# Mutating a minibinder against a haloacid dehalogenase

The starting design is a 63-residue minibinder, and its target is a haloacid dehalogenase from a Candidatus Lambdaproteobacteria bacterium. All structures and outcomes here come from computational prediction rather than an assay.

Target sequence: MSVWASYAGITAEELVPRFSLQDKDHERFERGEITSAHFFNSVRETLRIDITNAQFLEGWNSVFVGEITGIDDVVKRASLRYPLYVFSNTTLPHHVVWQNLCPELLTKFKKIFVSYELGLRKPDEEAFYAVAEAIGEPIHQILFFDDSPENVAVASRLGMQIVEVKTVQDVKERLELLL

Starting design: MDTLDGDRAIIIIDIDLLLKSRVSRKNESNPIFRELKAAARRNSSLRMLFLALFGDDDDEVQR

Co-folded model of the target and the binder:
């Protein structure tokens, strides 16, 4: 696609530091503080790439491609025994995409907590407290699955039990142990 | 740590752990893409941007 080849005209030395500057605006986007148009404009200016917002959005939304094989079965079985919740740093365009990729899977969850609606994101402690308060159960009863060591460290410090996910199989394997 | 049968465990999962994502097959011997990929591994926000810019349709095979 033309959108992904359009960073021509920037040197390697310029691209690497510029790429890293985008973490702040992505975090603001995940907190719902800026629009997708503002985020895409920021990316274009910072990386000096010439693409339309539609082209950027198409690429942005393509990162999710489907459910992990076999995850629907184990999640369904877990949902019959335990309340399940989603807690994700995400953006509205991505939320629309994964809602449409896995609608049946998502019916197994009592509530979907997304950072841009909360106005808060992991690993901020306030995000964890907001989610725990919304669930309305003691924090020590929560088993928190995440692949980010920083998120897991905060969850553990706050009294949650944790599973630090390192491979695609870890979720299925750990849920199987609970069943 | 093994909370089994009969407990009141409440399970919270990041949606990204339930979904396949694209990965890049860009030339990993190229120092530029190696640095960009390394930055993306250290920061999840940059990972999403990297995949949006450089991800391929065959990416679920690599990660």
């Amino acid at each position: 696609m033309s959108v992904w080849a359009s960073y021509a005209g920037i040197t390697a030395e310029e691209l690497v530091p510029r790429f890293s500057l985008q973490d702040k605006d992505h975090e603001r986007f995940e907190r719902g503080e800026i629009t997708s148009a503002h985020f895409f404009n920021s990316v274009r200016e910072t990386l000096r790439i010439d693409i339309t917002n539609a082209q950027f959005l198409e690429g942005w939304n393509s990162v999710f491609v489907g459910e992990i094989t076999g995850i629907d079965d184990v999640v369904k079985r877990a949902s019959l025994r335990y309340p399940l919740y989603v807690f994700s740093n995400t953006t509205l365009p991505h939320h629309v995409v994964w809602q449409n990729l896995c609608p049946e899977l998502l019916t197994k969850f009592k509530k979907i907590f997304v950072s841009y609606e909360l106005g808060l994101r992991k690993p901020d402690e306030e995000a964890f407290y907001a989610v725990a308060e919304a669930i309305g159960e003691p924090i020590h009863q929560i088993l928190f699955f995440d692949d980010s060591p920083e998120n897991v460290a905060v969850a553990s410090r706050l009294g949650m039990q944790i599973v630090e996910v390192k491979t695609v199989q870890d979720v299925k394997e750990r849920l199987e142990l609970l069943l | 740590m093994d909370t089994l049968d009969g407990d009141r465990a409440i399970i919270i999962i990041d949606i990204d752990l339930l979904l396949k994502s694209r990965v890049s097959r860009k030339n990993e011997s190229n120092p530029i893409f190696r640095e960009l990929k390394a930055a993306a591994r250290r920061n999840s926000s940059l990972r999403m941007l990297f995949l949006a810019l450089f991800g391929d349709d065959d990416d679920e095979v690599q990660r």

The binder's first strand, Ile10 to Ile13, runs between target strands, hydrogen-bonding to the backbone around Tyr85 on one side and Leu143 on the other. A loop leads to a short second strand, which pairs with target Val65 and Gly66. Two binder helices follow, covering a largely hydrophobic surface that includes target Trp4, Phe19 and Trp60.

Each design mutates the template, meaning the best binder so far, and is compared with it.

## Design 1: Q62D

Q62D leaves predicted affinity about the same. Neither glutamine nor aspartate holds a steady target contact from this spot in the binder's tail, which may be why the added charge matters little. The starting design remains the template.

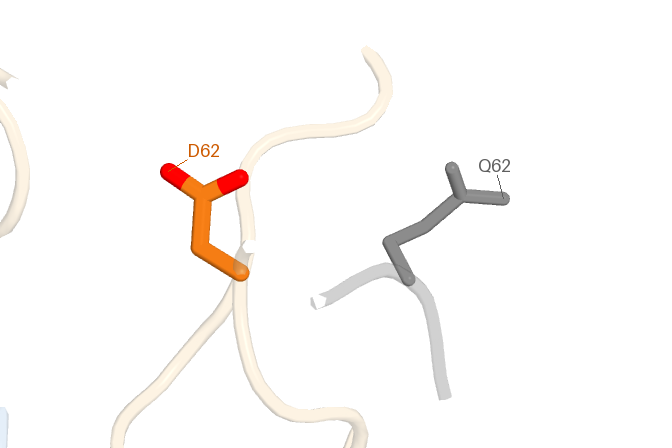
Q62D, with the old binder laid onto the new pose and no target residue near enough to draw; close-ups show old side chains in gray, new ones in orange and target residues in blue. These views use one predicted model apiece and draw its polar contacts as dashes; some don't hold up in repeat predictions, and the text doesn't count them.

## Design 2: I12L

With I12L, the design ranks level with the template. Leucine keeps the first strand's backbone bonds and its packing against target Phe87, Ile142 and Phe144, trading Ile135 for Tyr85, Val131 and Met160. This pocket seems to accept either shape, and Ile12 stays.

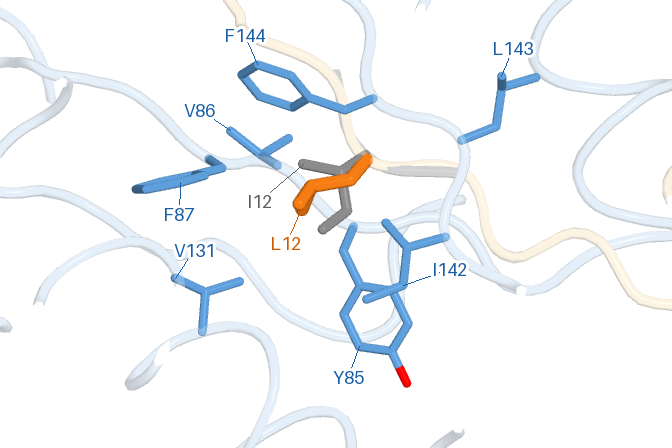
I12L among target Tyr85, Phe87, Val131, Ile142 and Phe144.

## Design 3: A9S

A9S has no clear effect on predicted binding and is set aside. Just ahead of the first strand, alanine rests against target Tyr82, whereas serine hydrogen-bonds to target Gln141. The polar gain may simply offset the lost packing.

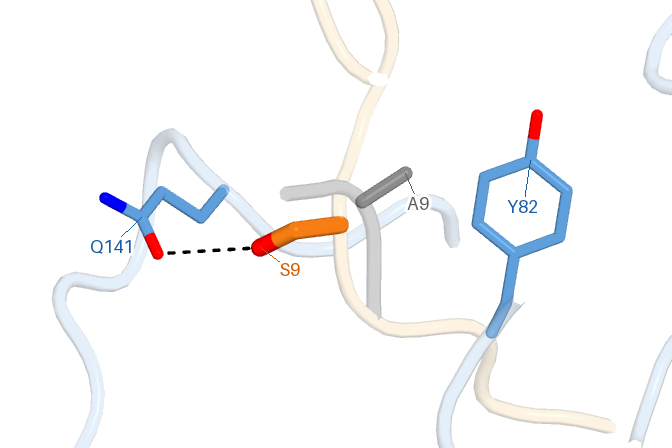
A9S with target Tyr82 and Gln141.

## Design 4: S21V

S21V is predicted to boost binding. Serine, in the second strand, only grazes target Val63 and Val65, while valine packs against target Phe64. Valine is hydrophobic and its branched side chain favors strands, so it plausibly suits both the aromatic neighbor and the local backbone. This design becomes the template.

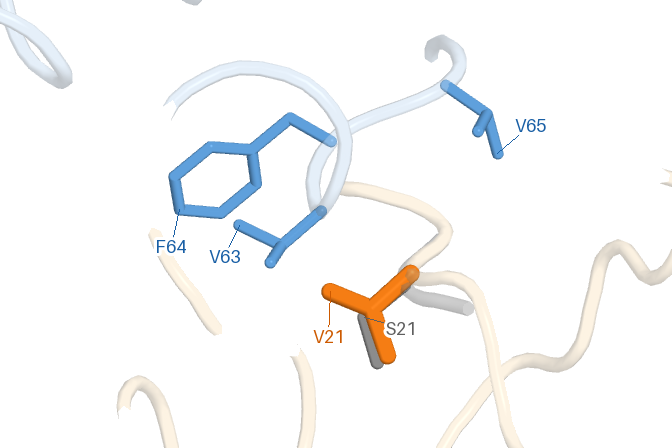
S21V beside target Val63, Phe64 and Val65.

## Design 5: D2V and I15D

Predicted affinity is lower with D2V and I15D, so both are dropped. Position 2, near the binder's N-terminus, has little target contact either way. Ile15, in the loop after the first strand, packs against target Val86, Ser88 and Trp98. Aspartate hydrogen-bonds to Ser88 but loses Val86 and places a charge against the tryptophan.

Binder Asp14 also loses its hold on target Ser88, and both it and binder Asp16 now lie near target Asp147. Crowded negative charge is a likely cause, although I15D is not tested alone.

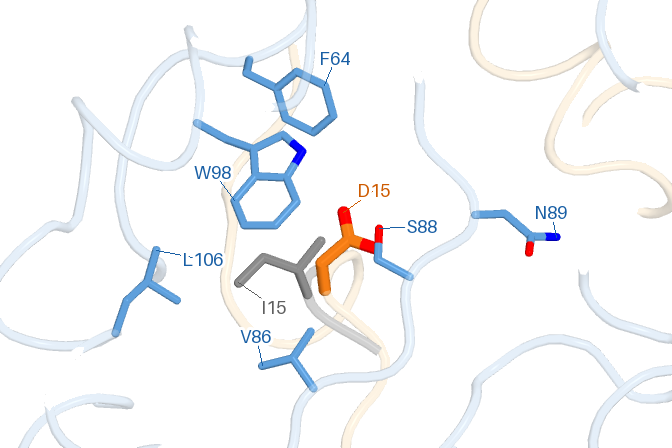
I15D near target Val86, Ser88 and Trp98.

## Design 6: A52G and E60S

The design carrying A52G and E60S ranks worse, and the template stands. Ala52, in the second helix, packs against target Trp4 and Trp60; glycine loses both, and binder Met48 also leaves Trp60. Position 60 in the tail has no stable contact before or after. The missing methyl group and glycine's tendency to loosen helices are the likelier explanation.

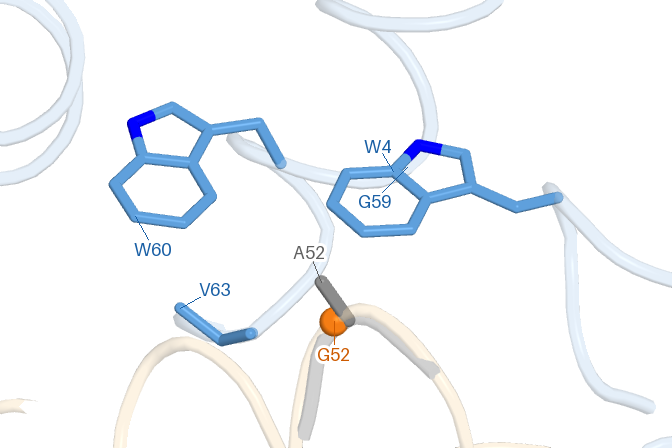
A52G with target Trp4, Gly59, Trp60 and Val63.

## Design 7: L4F, K26L and L46I

Together, L4F, K26L and L46I make no real difference to the ranking. Near the N-terminus, phenylalanine meets the same target residues as leucine: Gln141, Leu143 and Gln161. Loop residue Leu26 gains packing on target Ala12 and Glu13, and helical Ile46 keeps target Phe19 while adding Leu21. The extra contacts bring no net benefit, and none of these mutations is kept.

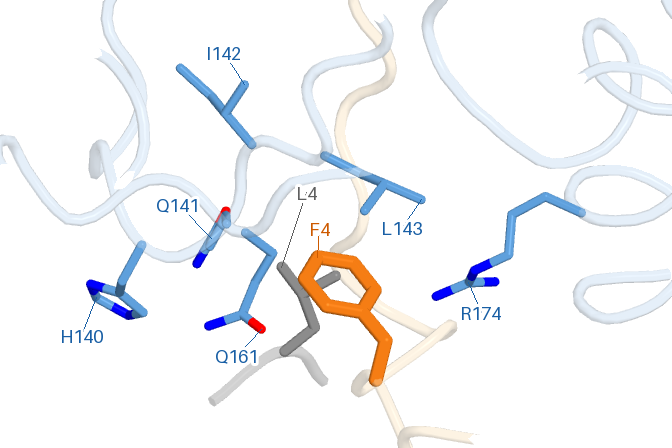
L4F near target Gln141, Leu143 and Gln161, with the old binder laid onto the new pose.

## Design 8: K20A

Predicted affinity holds steady with K20A. Alanine gives up lysine's packing along target Gly66, Glu67 and Ile68 and a hydrogen bond to Thr69, but the backbone bonds to Val65 and Gly66 survive. This strand position appears to work mainly through its backbone. The template retains Lys20.

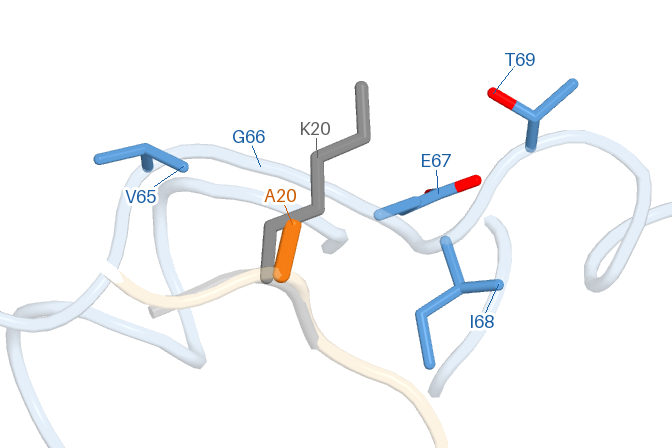
K20A alongside target Val65 to Thr69.

## Design 9: G6P and L18F

Combining G6P with L18F gives higher predicted affinity, and both enter the template. In the loop before the second strand, Phe18 keeps leucine's contacts with target Ile71 and Leu105, loses Phe109 and reaches Val75 and Val171. The larger ring may fill this hydrophobic pocket better.

Pro6 preserves glycine's backbone bond to target Tyr82 and may stiffen the N-terminal loop, where binder Asp5 and Arg8 gain bonds to target Gln141. Either mutation could be responsible.

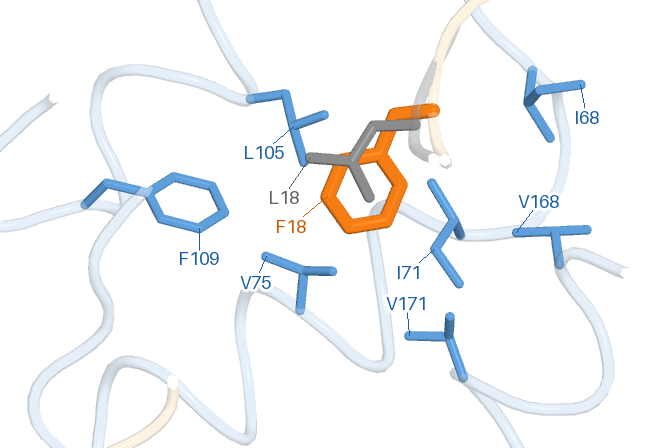
L18F among target Ile71, Val75, Leu105, Phe109 and Val171.

## Design 10: I32R, M48H and L49R

The set of I32R, M48H and L49R ranks better and is carried forward. Arg32, in the first helix, touches target Val16 as isoleucine does. In the second helix, His48 keeps methionine's packing on target Phe64 and His94 but loses Trp60.

Position 49 changes most. Leucine touches target Trp4 and Phe19, while arginine packs against Phe19, His26 and Trp60, forms a salt bridge with Asp23 and hydrogen-bonds to the backbone of Ser20 and Leu21. A long hydrocarbon stem with a charged tip suits such a mixed site, though the mutations share the credit.

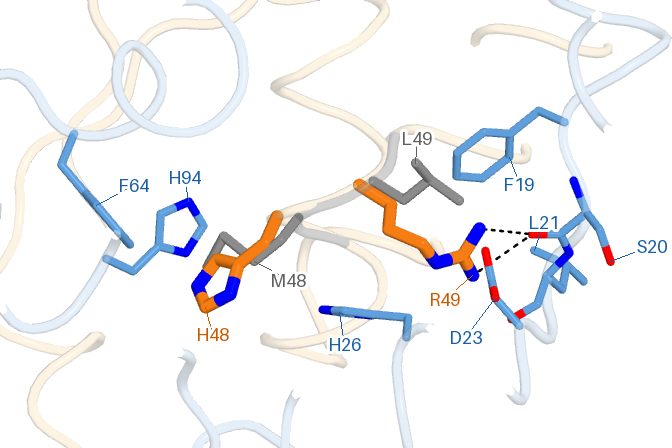
L49R and M48H with target Phe19, Ser20, Leu21, Asp23, His26, Phe64 and His94.

## Design 11: D2T, A9G and I10A

D2T, A9G and I10A leave the ranking essentially unchanged and are not adopted. Thr2 loses target His140, and Gly9 trades packing on target Tyr82 and Leu178 for a backbone bond to Glu137. Ala10 sheds most of isoleucine's packing, keeping target Tyr85 and the backbone bonds to Gln141 and Leu143. Strand pairing may matter more here than bulk.

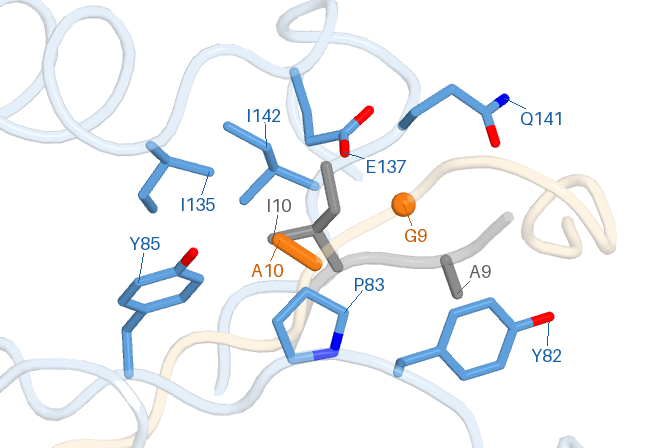
I10A and A9G near target Tyr82, Tyr85, Ile135, Glu137 and Gln141.

## Design 12: R49L and R63I

Introducing R49L and R63I is predicted to diminish binding, so both arginines stay. Leu49 returns to target Trp4 and Phe19, losing the salt bridge to Asp23 and the bonds to the neighboring backbone. At the C-terminus, Ile63 still touches target Asp147 but cannot pair with its charge. This fits a useful role for Arg49, although the loss at position 63 could also explain it.

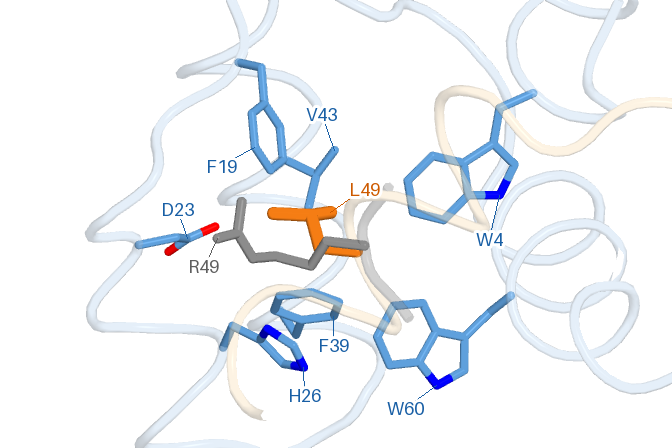
R49L with target Trp4, Phe19, Asp23, His26 and Trp60.

## Design 13: I10V and L53A

Predicted affinity is similar after I10V and L53A, and the template is unchanged. Val10 preserves the strand pairing and still meets target Tyr85, Ile135 and Glu137. At the end of the second helix, Ala53 keeps target Phe19 but loses Trp4, Leu15 and Leu47. The contacts do not explain why this costs so little.

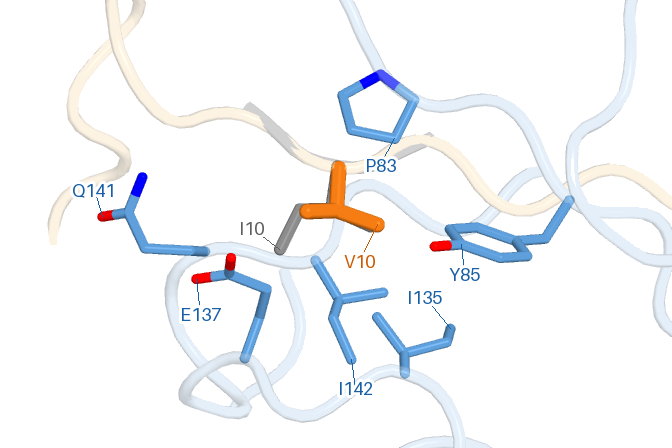
I10V near target Tyr85, Ile135, Glu137 and Ile142.

## Design 14: A9G, I12L and K20R

With A9G, I12L and K20R, the design ranks alongside the template and does not replace it. Gly9 loses its packing on target Tyr82 and Leu178, while Leu12 again trades target Ile135 for other pocket residues. Arg20 follows lysine's path and adds target Val65. Backbone pairing persists in both strands, which may account for the tolerance.

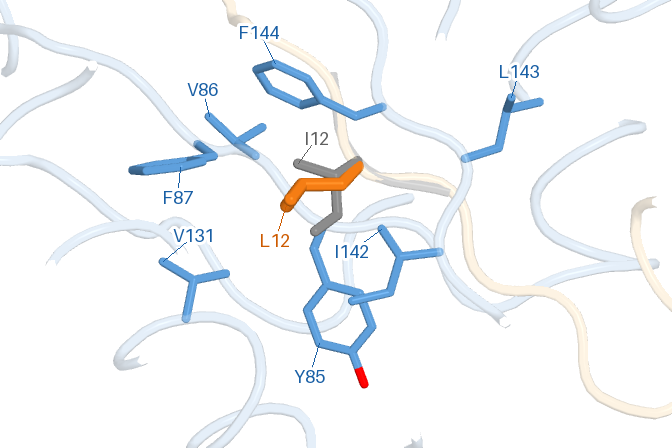
I12L with target Tyr85, Phe87, Val131 and Phe144.

## Design 15: I12L and H48Q

Pairing I12L with H48Q barely moves predicted affinity, and neither is retained. Leu12 sits as before, and glutamine reproduces histidine's packing on target Phe64 and His94. Position 48 therefore does not seem to need a ring.

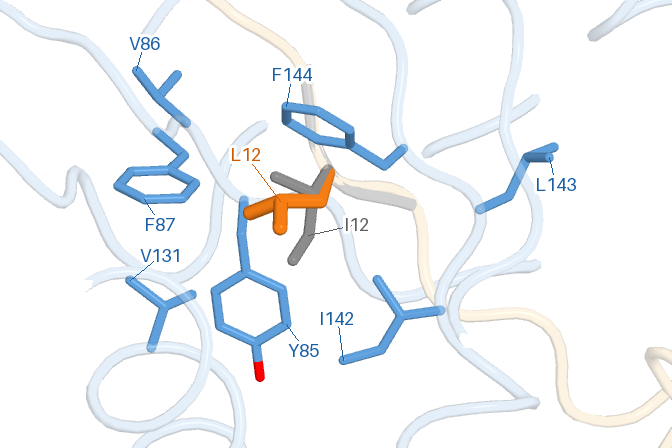
I12L beside target Phe87, Val131, Ile142 and Phe144.

## Design 16: K20R

K20R alone is neutral for predicted binding. Arginine matches lysine's charge, its backbone bonds and its packing along target Gly66, Glu67 and Ile68. As with alanine, the side chain seems secondary, and Lys20 remains.

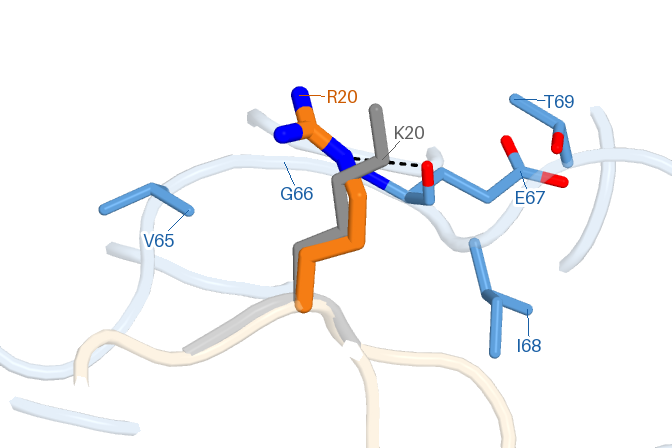
K20R next to target Val65 to Thr69.

## Design 17: F33V

F33V ranks about the same as the template and is left out. Phenylalanine in the first helix leans on target Val16, which the smaller valine scarcely reaches. That contact appears to contribute little.

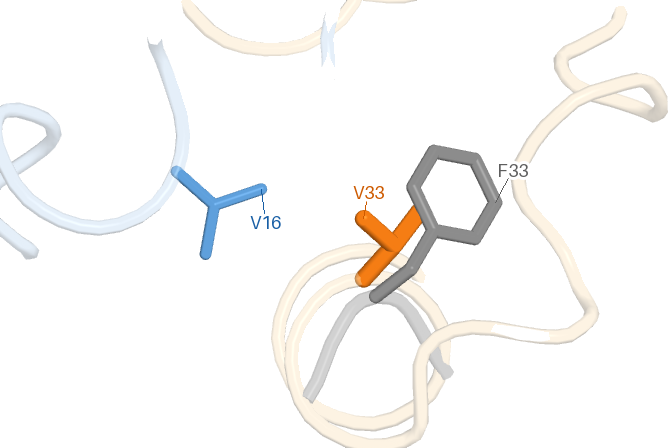
F33V with target Val16.

## What the predictions favor

The best binder is design 10, carrying G6P, L18F, S21V, I32R, M48H and L49R. It ranks far better than the start, and its interface is predicted with confidence.

Final design: MDTLDPDRAIIIIDIDLFLKVRVSRKNESNPRFRELKAAARRNSSLRHRFLALFGDDDDEVQR

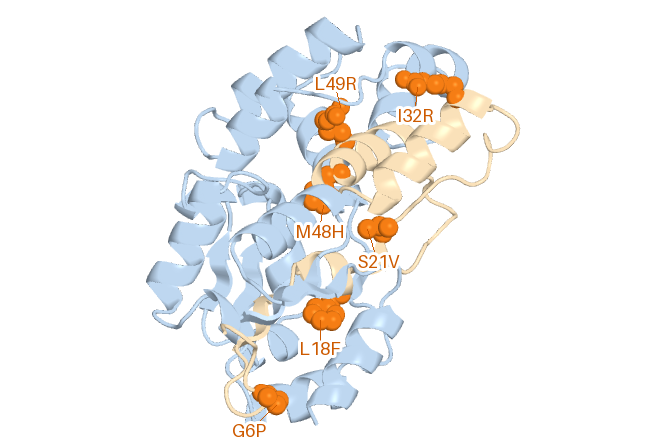
The whole final complex, with the target in pale blue, the binder in pale orange and side chains that differ from the start as orange spheres.

The modelled interface rests on backbone pairing by binder positions 10 to 13 and 20 to 22. Position 12 accepts isoleucine or leucine, while 10 and 20 tolerate side chains as small as alanine. The predictions favor a hydrophobic, strand-forming residue at 21, against target Phe64; valine there is the only gain traced to a single mutation.

Mutations tested in groups suggest a large hydrophobic residue at 18, near target Val75 and Val171, possibly helped by proline at 6. They also point to arginine at 49, reaching target Asp23, and perhaps at 63, near target Asp147.

With the same caution, the predictions favor keeping a hydrophobic residue at 15, against target Trp98, and alanine at 52, against target Trp4 and Trp60. The changes to avoid are extra negative charge in the binder loop near target Asp146 and Asp147, glycine at 52, and replacing the arginines at 49 and 63 together with hydrophobic residues.